Interviewer: A lone tryptophan sits amid the mostly polar, helical site on our target, a DUF4145 domain-containing protein.

The target sequence is: MKKKSREIEVFDMIVGGIGRIFSRPFQKIFSSGKKISWQEVEDEFRRLDGIMRLGGEAHFRQAVIEADNFLDKVLKSRGALGKTLGERLKNIEKKFNQVGYQSAWNGHKLRNRIVHEHQFELLSREAQKALSNLKNAIKDLV

The starting antibody Fv is: VH: EVQLQQSGPELVKPGASVKISCKASGYTSTDHFMNWVKQSHGKSLEWIGNIRRYRGRTSYNQKFKGKATLTVDKSSTTAYMELRSLTSEDSAVYYCTRVEIGELYSAYWGQGTTLTVSS VL: DIVMTQSHKFMSTSVGDRVSITCKASQDVSFFLAWYQQKPGQSPKLLIYSADTRATGVPDRFTGSGSGTDFTFTISSVQAEDLAVYYCQQLRSDPTTFGGGTKLEIK

The predicted pose of the binder on its target:
């Protein structure tokens, strides 16, 4: 009998909501989430700083949006529940220091203005502050 | 406009406890943190801690753990700070200050409550 | 704890002068710095946040600058009502900490 390497997970997906639970050896049973390492954080911060160095509003917007996306990735890796980043922040509040939590909201609020306020002009200074806030929040969780 | 009204001056003996209140008026529905700050005569400001309005979650400066206890009324207009085992070094003006979610900086301050601990 | 140092406890100036008050952090606090004004018998009032942003209703003569460890608060043309103590505060790390204050005297 030929057998794929298997995760130790013991259940199948229900009809109509199909997902594969046993598709790779060991991944689900030995690691229930995608832990974010300090090296991954340093690599992402370096990448974001590189985007900022390219200059111009488009790159400032890109850096802030991508930093916010990385914060959400880190929130999910820590088991934060919710349908939105805002809900995940509230769900995991106790794992933050106070400054880190407020920094997360501060950075995320600017990201929301960038995405939803079509005429919002983003200056380099504002992007740098938002990036610092989002980085501060990410460091507090890793 | 949010206004913060603190309870009046307190004169107490060493070893006693005191409970200072901070009531918001002009309240909006937004969640926030209530911070507490100590100002000793002729000295700078010291952050004591804060409390989340609706959830009651607290954070303390380690220097004030065991000295201060922060609480909120579940009706949510009033925050309290209790100071225990008072000494003359607790004599100060105490401020409450409101910080909105996603803000770090104290834009709304109470009028201050003077505490005098006399031996 | 991050120590915030305001090197001058007192500064004397005249109406119309430009005055600058400095604040130095013992560690990098990025842009996480505020300036407060406390007039005699009053509560502190937020003037500048995020190192260089004026709070709502704060006159243009008040400005802030700097990042990292070295910060400056400037009044471009001092007025008589600016008699106060000025405090900086870092909000990068818990516990948040204040400078010792600089008392501005108007002669």
């Amino acid at each position: 009998m030929k057998k794929k390497s298997r995760e130790i997970e013991v259940f199948d997906m229900i009809v109509g909501g199909i997902g594969r639970i046993f598709s790779r050896p060991f991944q689900k049973i030995f690691s229930s989430g995608k832990k974010i390492s300090w090296q991954e954080v340093e690599d992402e911060f370096r990448r974001l700083d590189g985007i900022m160095r390219l200059g111009g509003e488009a790159h400032f917007r890109q850096a802030v949006i991508e930093a916010d996306n990385f914060l959400d990735k880190v929130l999910k890796s820590r088991g934060a529940l919710g349908k939105t980043l805002g809900e995940r922040l509230k769900n995991i509040e106790k794992k933050f220091n106070q400054v880190g939590y407020q920094s997360a909201w501060n950075g995320h609020k600017l990201r929301n203005r960038i995405v939803h306020e079509h005429q919002f002009e983003l200056l380099s200074r504002e992007a740098q502050k938002a990036l610092s806030n989002l980085k501060n929040a990410i460091k507090d969780l890793v | 406009e949010v206004q913060l009204q603190q309870s009046g001056p307190e004169l107490v003996k060493p070893g006693a406890s005191v409970k200072i209140s901070c009531k918001a008026s002009g309240y909006t529905s937004t969640d926030h943190f209530m911070n507490w700050v100590k100002q000793s005569h002729g000295k700078s400001l010291e952050w004591i801690g804060n409390i989340r309005r609706y959830r009651g979650r607290t954070s303390y400066n380690q220097k004030f753990k065991g000295k201060a206890t922060l609480t909120v009324d579940k009706s949510s207009t009033t925050a309290y700070m209790e100071l225990r085992s008072l000494t003359s070094e607790d004599s100060a003006v105490y401020y409450c200050t409101r910080v909105e979610i996603g803000e770090l900086y104290s834009a709304y301050w109470g009028q201050g409550t003077t505490l005098t601990v006399s031996s | 704890d991050i120590v915030m140092t305001q090197s001058h406890k007192f500064m004397s100036t005249s109406v119309g002068d430009r005055v600058s008050i400095t604040c130095k952090a013992s560690q990098d606090v990025s842009f996480f710095l505020a300036w407060y004004q406390q007039k005699p018998g009053q509560s502190p009032k937020l003037l500048i946040y995020s190192a260089d942003t004026r709070a709502t209703g704060v006159p243009d003569r008040f400005t802030g600058s700097g990042s990292g460890t070295d910060f400056t608060f400037t009044i471009s043309s001092v007025q008589a009502e600016d008699l106060a103590v000025y405090y900086c505060q870092q909000l990068r790390s818990d516990p948040t900490t204040f400078g010792g204050g600089t008392k501005l005297e108007i002669k």

How do they meet?

Designer: Every structure and binding effect here is computed, not measured. H: and L: mark the heavy and light chains, each numbered sequentially, and target residues have no prefix. CDR-H3 lies against Gln102 and Trp105, CDR-H2 arginines face Glu93, and the light chain reaches from Arg125 to Lys139. Each mutant builds on the template, the best design so far.

Interviewer: What does H:Leu104Glu do in CDR-H3?

Designer: It performs about the same in silico, so the template stays. Leucine rests against Val99 and Gln102, whereas glutamate only grazes Lys109. The antibody shifts, and H:Arg52 trades its Glu93 salt bridge for contacts with Lys94 and the Phe96 backbone, which may compensate.

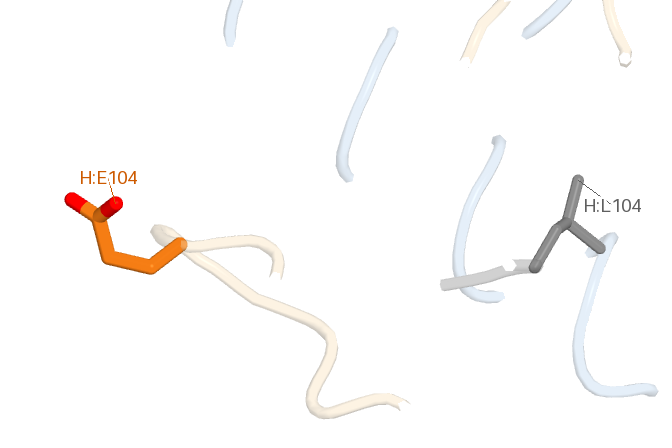
H:Leu104Glu, with the old binder overlaid on the new pose, in the close-up colours: old side chain gray, new orange, and target residues blue, though none is near enough here. Only one of the repeated predictions is pictured each time, with dashes for its possible hydrogen bonds; only those that persist from model to model count as bonds in the text.

Interviewer: And H:Val99Met, in the same loop?

Designer: That is a predicted gain and becomes the template. Valine hardly reaches Gln102, while the longer, flexible methionine settles against it, probably filling spare room.

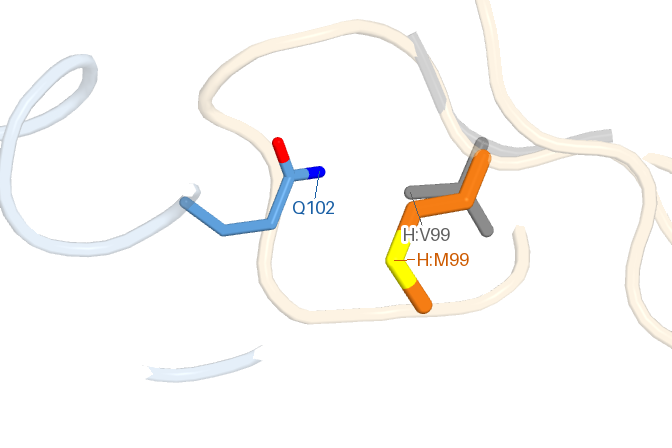
H:Val99Met beside Gln102.

Interviewer: How about H:Ile101Thr + H:Leu104Arg, both in CDR-H3?

Designer: A large predicted loss rules it out. The smaller, polar threonine gives up isoleucine's packing against Trp105 and its backbone hydrogen bond to Lys109. Arginine hydrogen-bonds to Ser103 but leaves Val99. Either mutation could be responsible.

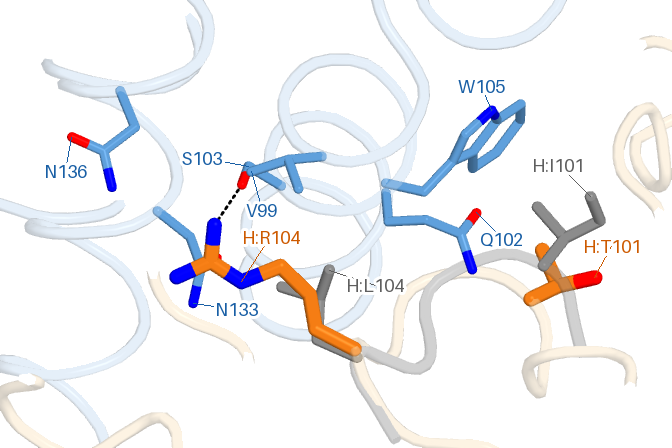
H:Ile101Thr + H:Leu104Arg with Val99, Gln102, Ser103 and Trp105.

Interviewer: What happens with L:Asp52Glu in CDR-L2?

Designer: It underperforms in silico, so aspartate stays. Both acids form salt bridges with Arg125 and Lys129, and glutamate even adds packing, so the contacts don't explain the loss.

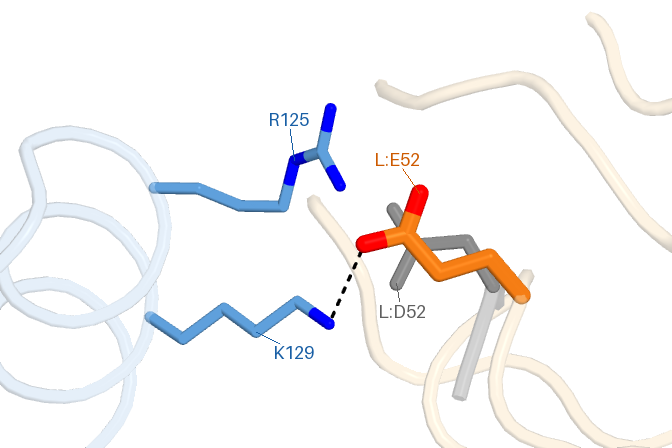
L:Asp52Glu with Arg125 and Lys129.

Interviewer: And H:Arg52Ser in CDR-H2?

Designer: The prediction is essentially unchanged, and the template keeps arginine. Serine loses the Glu93 salt bridge and finds no lasting partner, suggesting that this bridge is dispensable.

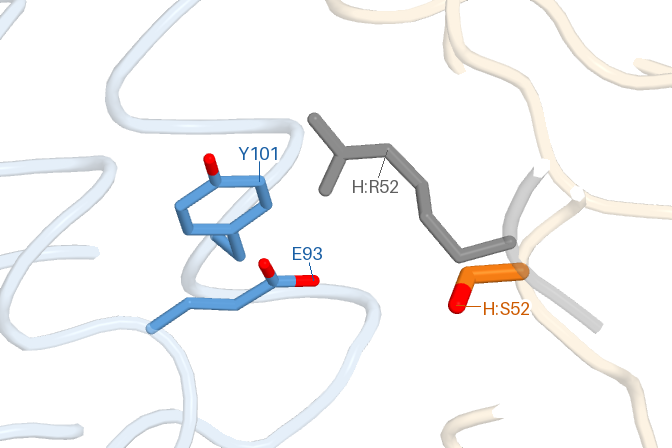
H:Arg52Ser with Glu93 and Tyr101.

Interviewer: What about L:Thr53Asp + L:Arg92Tyr, in CDR-L2 and CDR-L3?

Designer: This mutant outperforms the template in silico and replaces it. Aspartate turns a hydrogen bond with Lys129 into a salt bridge. Tyrosine removes a positive charge beside Lys139, hydrogen-bonds to that lysine and lies against Asn136. Both suit a basic surface, but their contributions can't be separated.

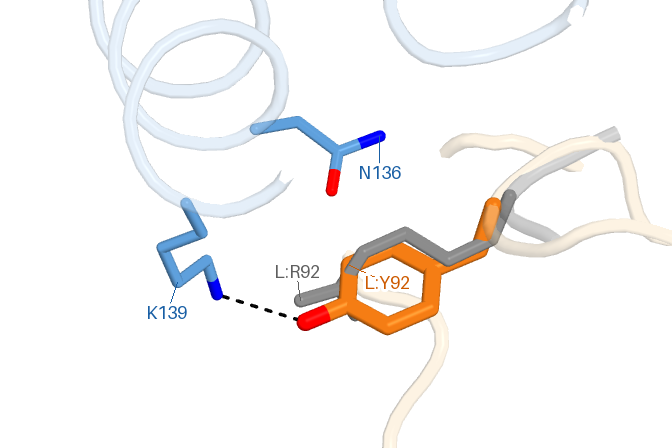
L:Arg92Tyr with Asn136 and Lys139.

Interviewer: How does H:Glu103Ile + L:Phe32Tyr fare, in CDR-H3 and CDR-L1?

Designer: It gives a predicted loss and is dropped. Isoleucine preserves the backbone hydrogen bond to Gln102. Tyrosine exchanges packing along Ser132, Asn133 and Asn136 for contact with Val99 and hydrogen bonds to Ser103 and Asn133. Meanwhile, H:Asn35 and H:Asn50 let go of Gln98. Neither mutation can be singled out.

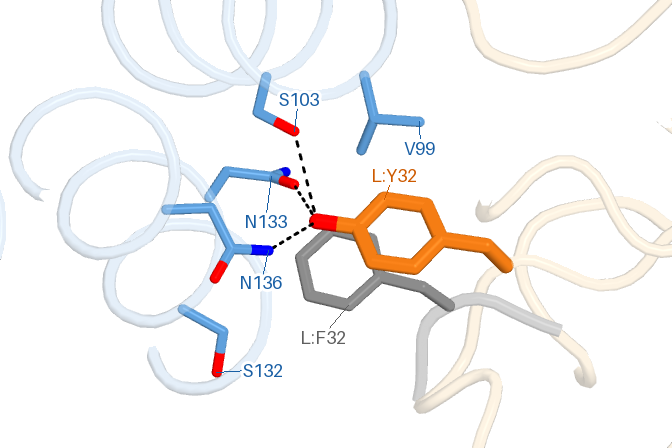
L:Phe32Tyr among Val99, Ser103, Ser132, Asn133 and Asn136.

Interviewer: What does H:Leu104His do?

Designer: It underperforms badly in silico, so leucine remains. Leucine nestles against Val99, Gln102 and Ser103, but histidine holds no stable contact, and H:Phe33 and H:Met99 also come off Gln102. Lost packing may contribute, though glutamate's neutral result in the starting design shows that it can't be the whole explanation.

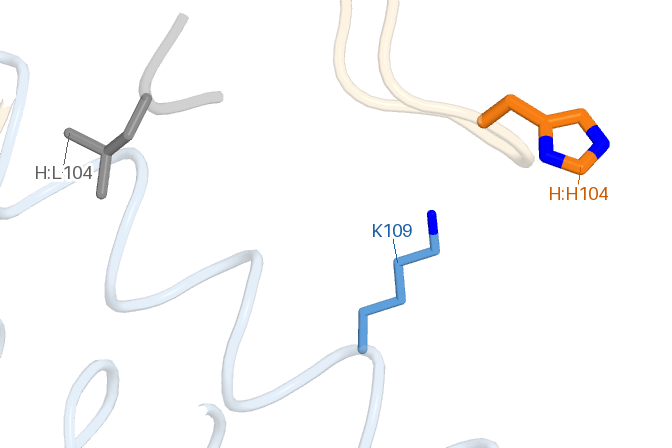
H:Leu104His with Lys109, the old binder overlaid on the new pose.

Interviewer: And L:Phe31Ser + L:Tyr92Phe, in CDR-L1 and CDR-L3?

Designer: The predicted loss is large, and neither is kept. Serine still touches Lys129 but loses the ring's contact with Ser132. Phenylalanine lacks the hydroxyl that bonds to Lys139, and the packing against Asn136 goes too. The cost could lie at either position.

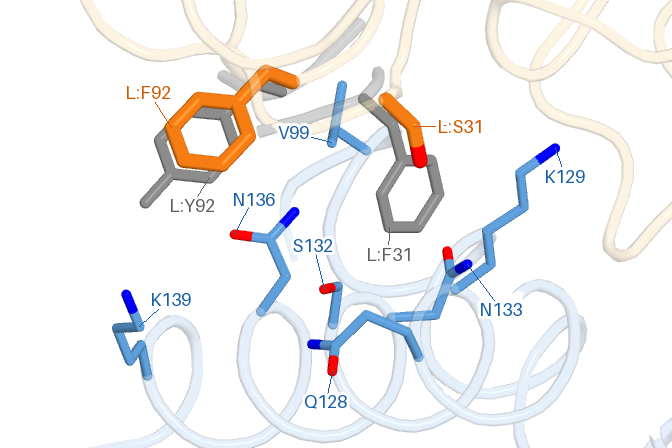
L:Phe31Ser + L:Tyr92Phe with Lys129, Ser132, Asn136 and Lys139.

Interviewer: What about H:Gly102Ala in CDR-H3?

Designer: Glycine stays, because alanine brings a large predicted loss. Backbone hydrogen bonding moves from Gln102 and Asn106 to Lys109, and H:Phe33 leaves Tyr101 and Gln102. The loop probably needs glycine's small size or backbone freedom to sit this close.

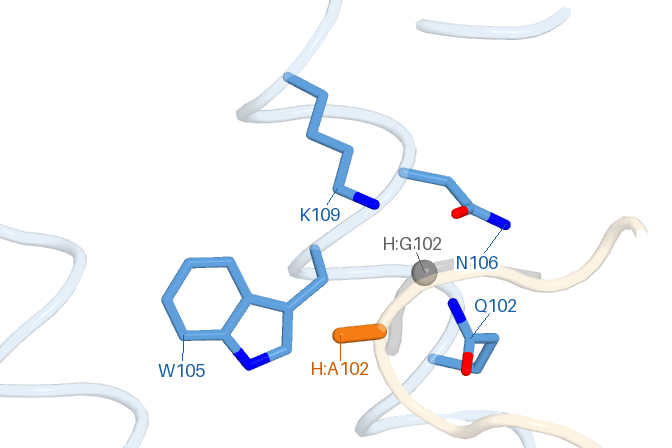
H:Gly102Ala with Gln102, Trp105, Asn106 and Lys109.

Interviewer: How does L:Phe31Ser + L:Tyr92Gln compare with the template?

Designer: It underperforms by a wide margin in silico and is set aside. Glutamine hydrogen-bonds to Asn136 but lacks tyrosine's packing and its link to Lys139, while serine again loses Ser132. Both mutants containing this serine also remove the tyrosine, so the cause remains unresolved.

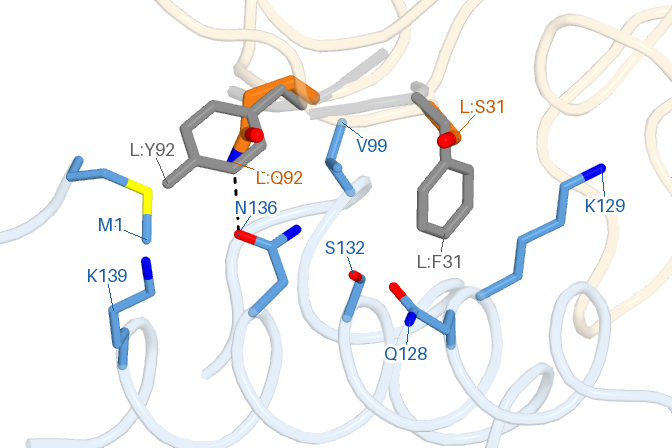
L:Phe31Ser + L:Tyr92Gln with Lys129, Ser132, Asn136 and Lys139.

Interviewer: And L:Phe31Tyr alone?

Designer: It comes out level in silico, leaving phenylalanine in place. The ring still leans on Lys129, and a hydrogen bond to Gln128 replaces packing against Ser132, apparently an even trade.

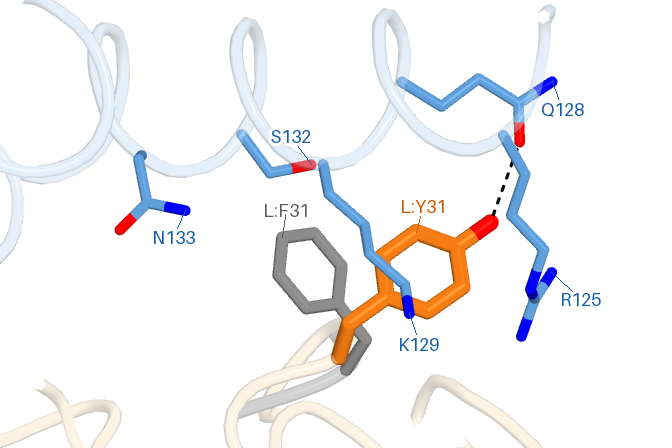
L:Phe31Tyr with Gln128, Lys129 and Ser132.

Interviewer: What comes of H:Leu104Lys + L:Leu91Arg, in CDR-H3 and CDR-L3?

Designer: A predicted loss, so the template holds. Lysine abandons leucine's contacts with Val99, Gln102 and Ser103. Arginine, replacing a leucine that only brushes Val99, hydrogen-bonds to Gln102, and the antibody shifts. Extra positive charge may suit this lysine-rich site poorly, but neither mutation is isolated.

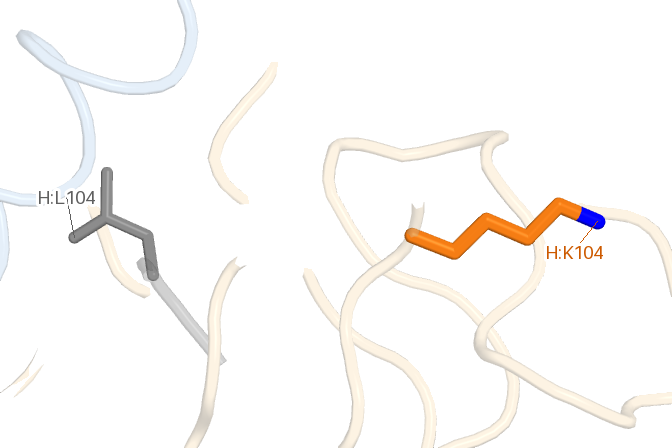
H:Leu104Lys, the old binder overlaid on the new pose, with no target residue near enough to draw.

Interviewer: What about L:Phe32Gln in CDR-L1?

Designer: It outperforms in silico and is carried forward. Ring packing against Ser132, Asn133 and Asn136 gives way to hydrogen bonds with Ser103 and Asn136. L:Phe31 and the backbone of framework residue L:Gly66 also engage Arg125. A flexible amide seems to suit this polar patch. Tyrosine makes hydrogen bonds here too, in a losing double mutant, so geometry may matter as well.

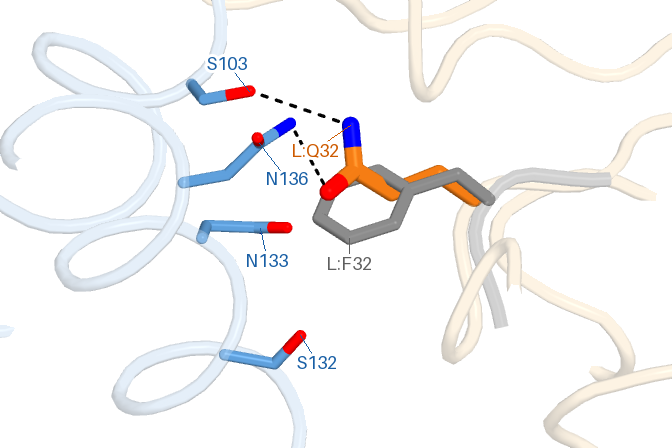
L:Phe32Gln among Ser103, Ser132, Asn133 and Asn136.

Interviewer: How does H:Leu104His behave on this template?

Designer: Again the predicted loss is large, and it is discarded. Leucine now lies against Gln102, Ser103 and Asn106, and histidine retains none of them. The antibody moves, with H:Phe33 sliding from Tyr101 and Gln102 to Asn97.

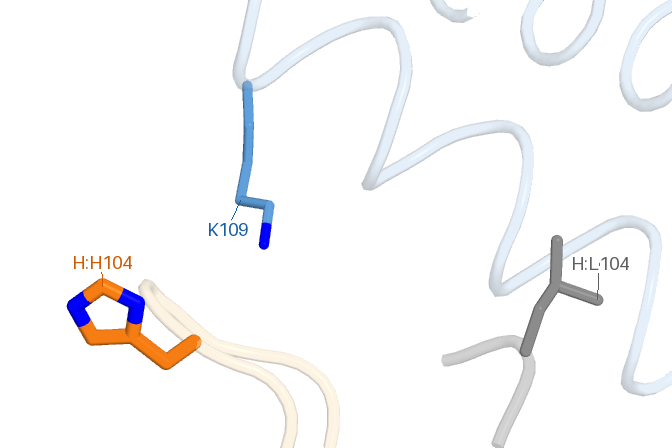
H:Leu104His with Lys109, the old binder superimposed on the new pose.

Interviewer: And H:Tyr54Arg in CDR-H2?

Designer: No real change is predicted, so the template stands. Neither side chain consistently touches the target, which probably explains the tolerance.

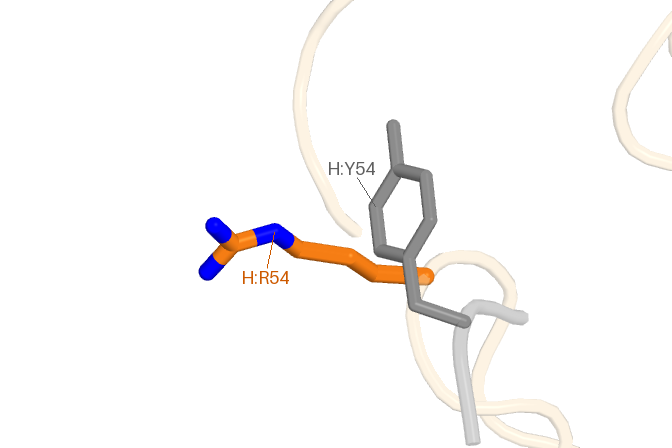
H:Tyr54Arg, with no target residue near enough to draw.

Interviewer: Which design is best overall?

Designer: The one carrying H:Val99Met + L:Phe32Gln + L:Thr53Asp + L:Arg92Tyr. It shows a large predicted gain over the start, with a confidently modelled interface.

Its sequence is: VH: EVQLQQSGPELVKPGASVKISCKASGYTSTDHFMNWVKQSHGKSLEWIGNIRRYRGRTSYNQKFKGKATLTVDKSSTTAYMELRSLTSEDSAVYYCTRMEIGELYSAYWGQGTTLTVSS VL: DIVMTQSHKFMSTSVGDRVSITCKASQDVSFQLAWYQQKPGQSPKLLIYSADDRATGVPDRFTGSGSGTDFTFTISSVQAEDLAVYYCQQLYSDPTTFGGGTKLEIK

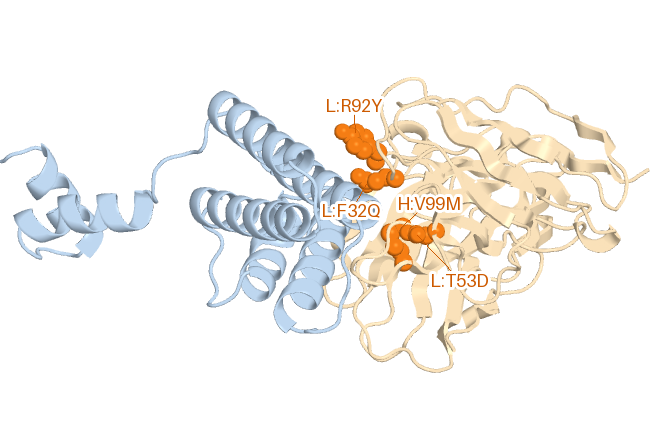
The whole final complex, target pale blue and binder pale orange, with side chains that differ from the start as orange spheres.

Interviewer: So what does this target want from a binder?

Designer: Around Gln102, the predictions favor close packing from H:Phe33, H:Met99 and H:Leu104, with hydrophobic H:Ile101 against Trp105 and H:Gly102 letting the backbone hydrogen-bond to the helix. On the light chain, they favor the short acids L:Asp52 and L:Asp53 facing the Arg125 and Lys129 patch, an aromatic ring at L:31, glutamine at L:32, and tyrosine at L:92 beside Asn136 and Lys139. The choices at L:53 and L:92 rest on paired mutations only.

They disfavor alanine at H:102, histidine at H:104 and a longer acid at L:52. Less certainly, since these come in pairs, they argue against positive charge at H:104 and against stripping the ring from L:31 or the hydroxyl from L:Tyr92.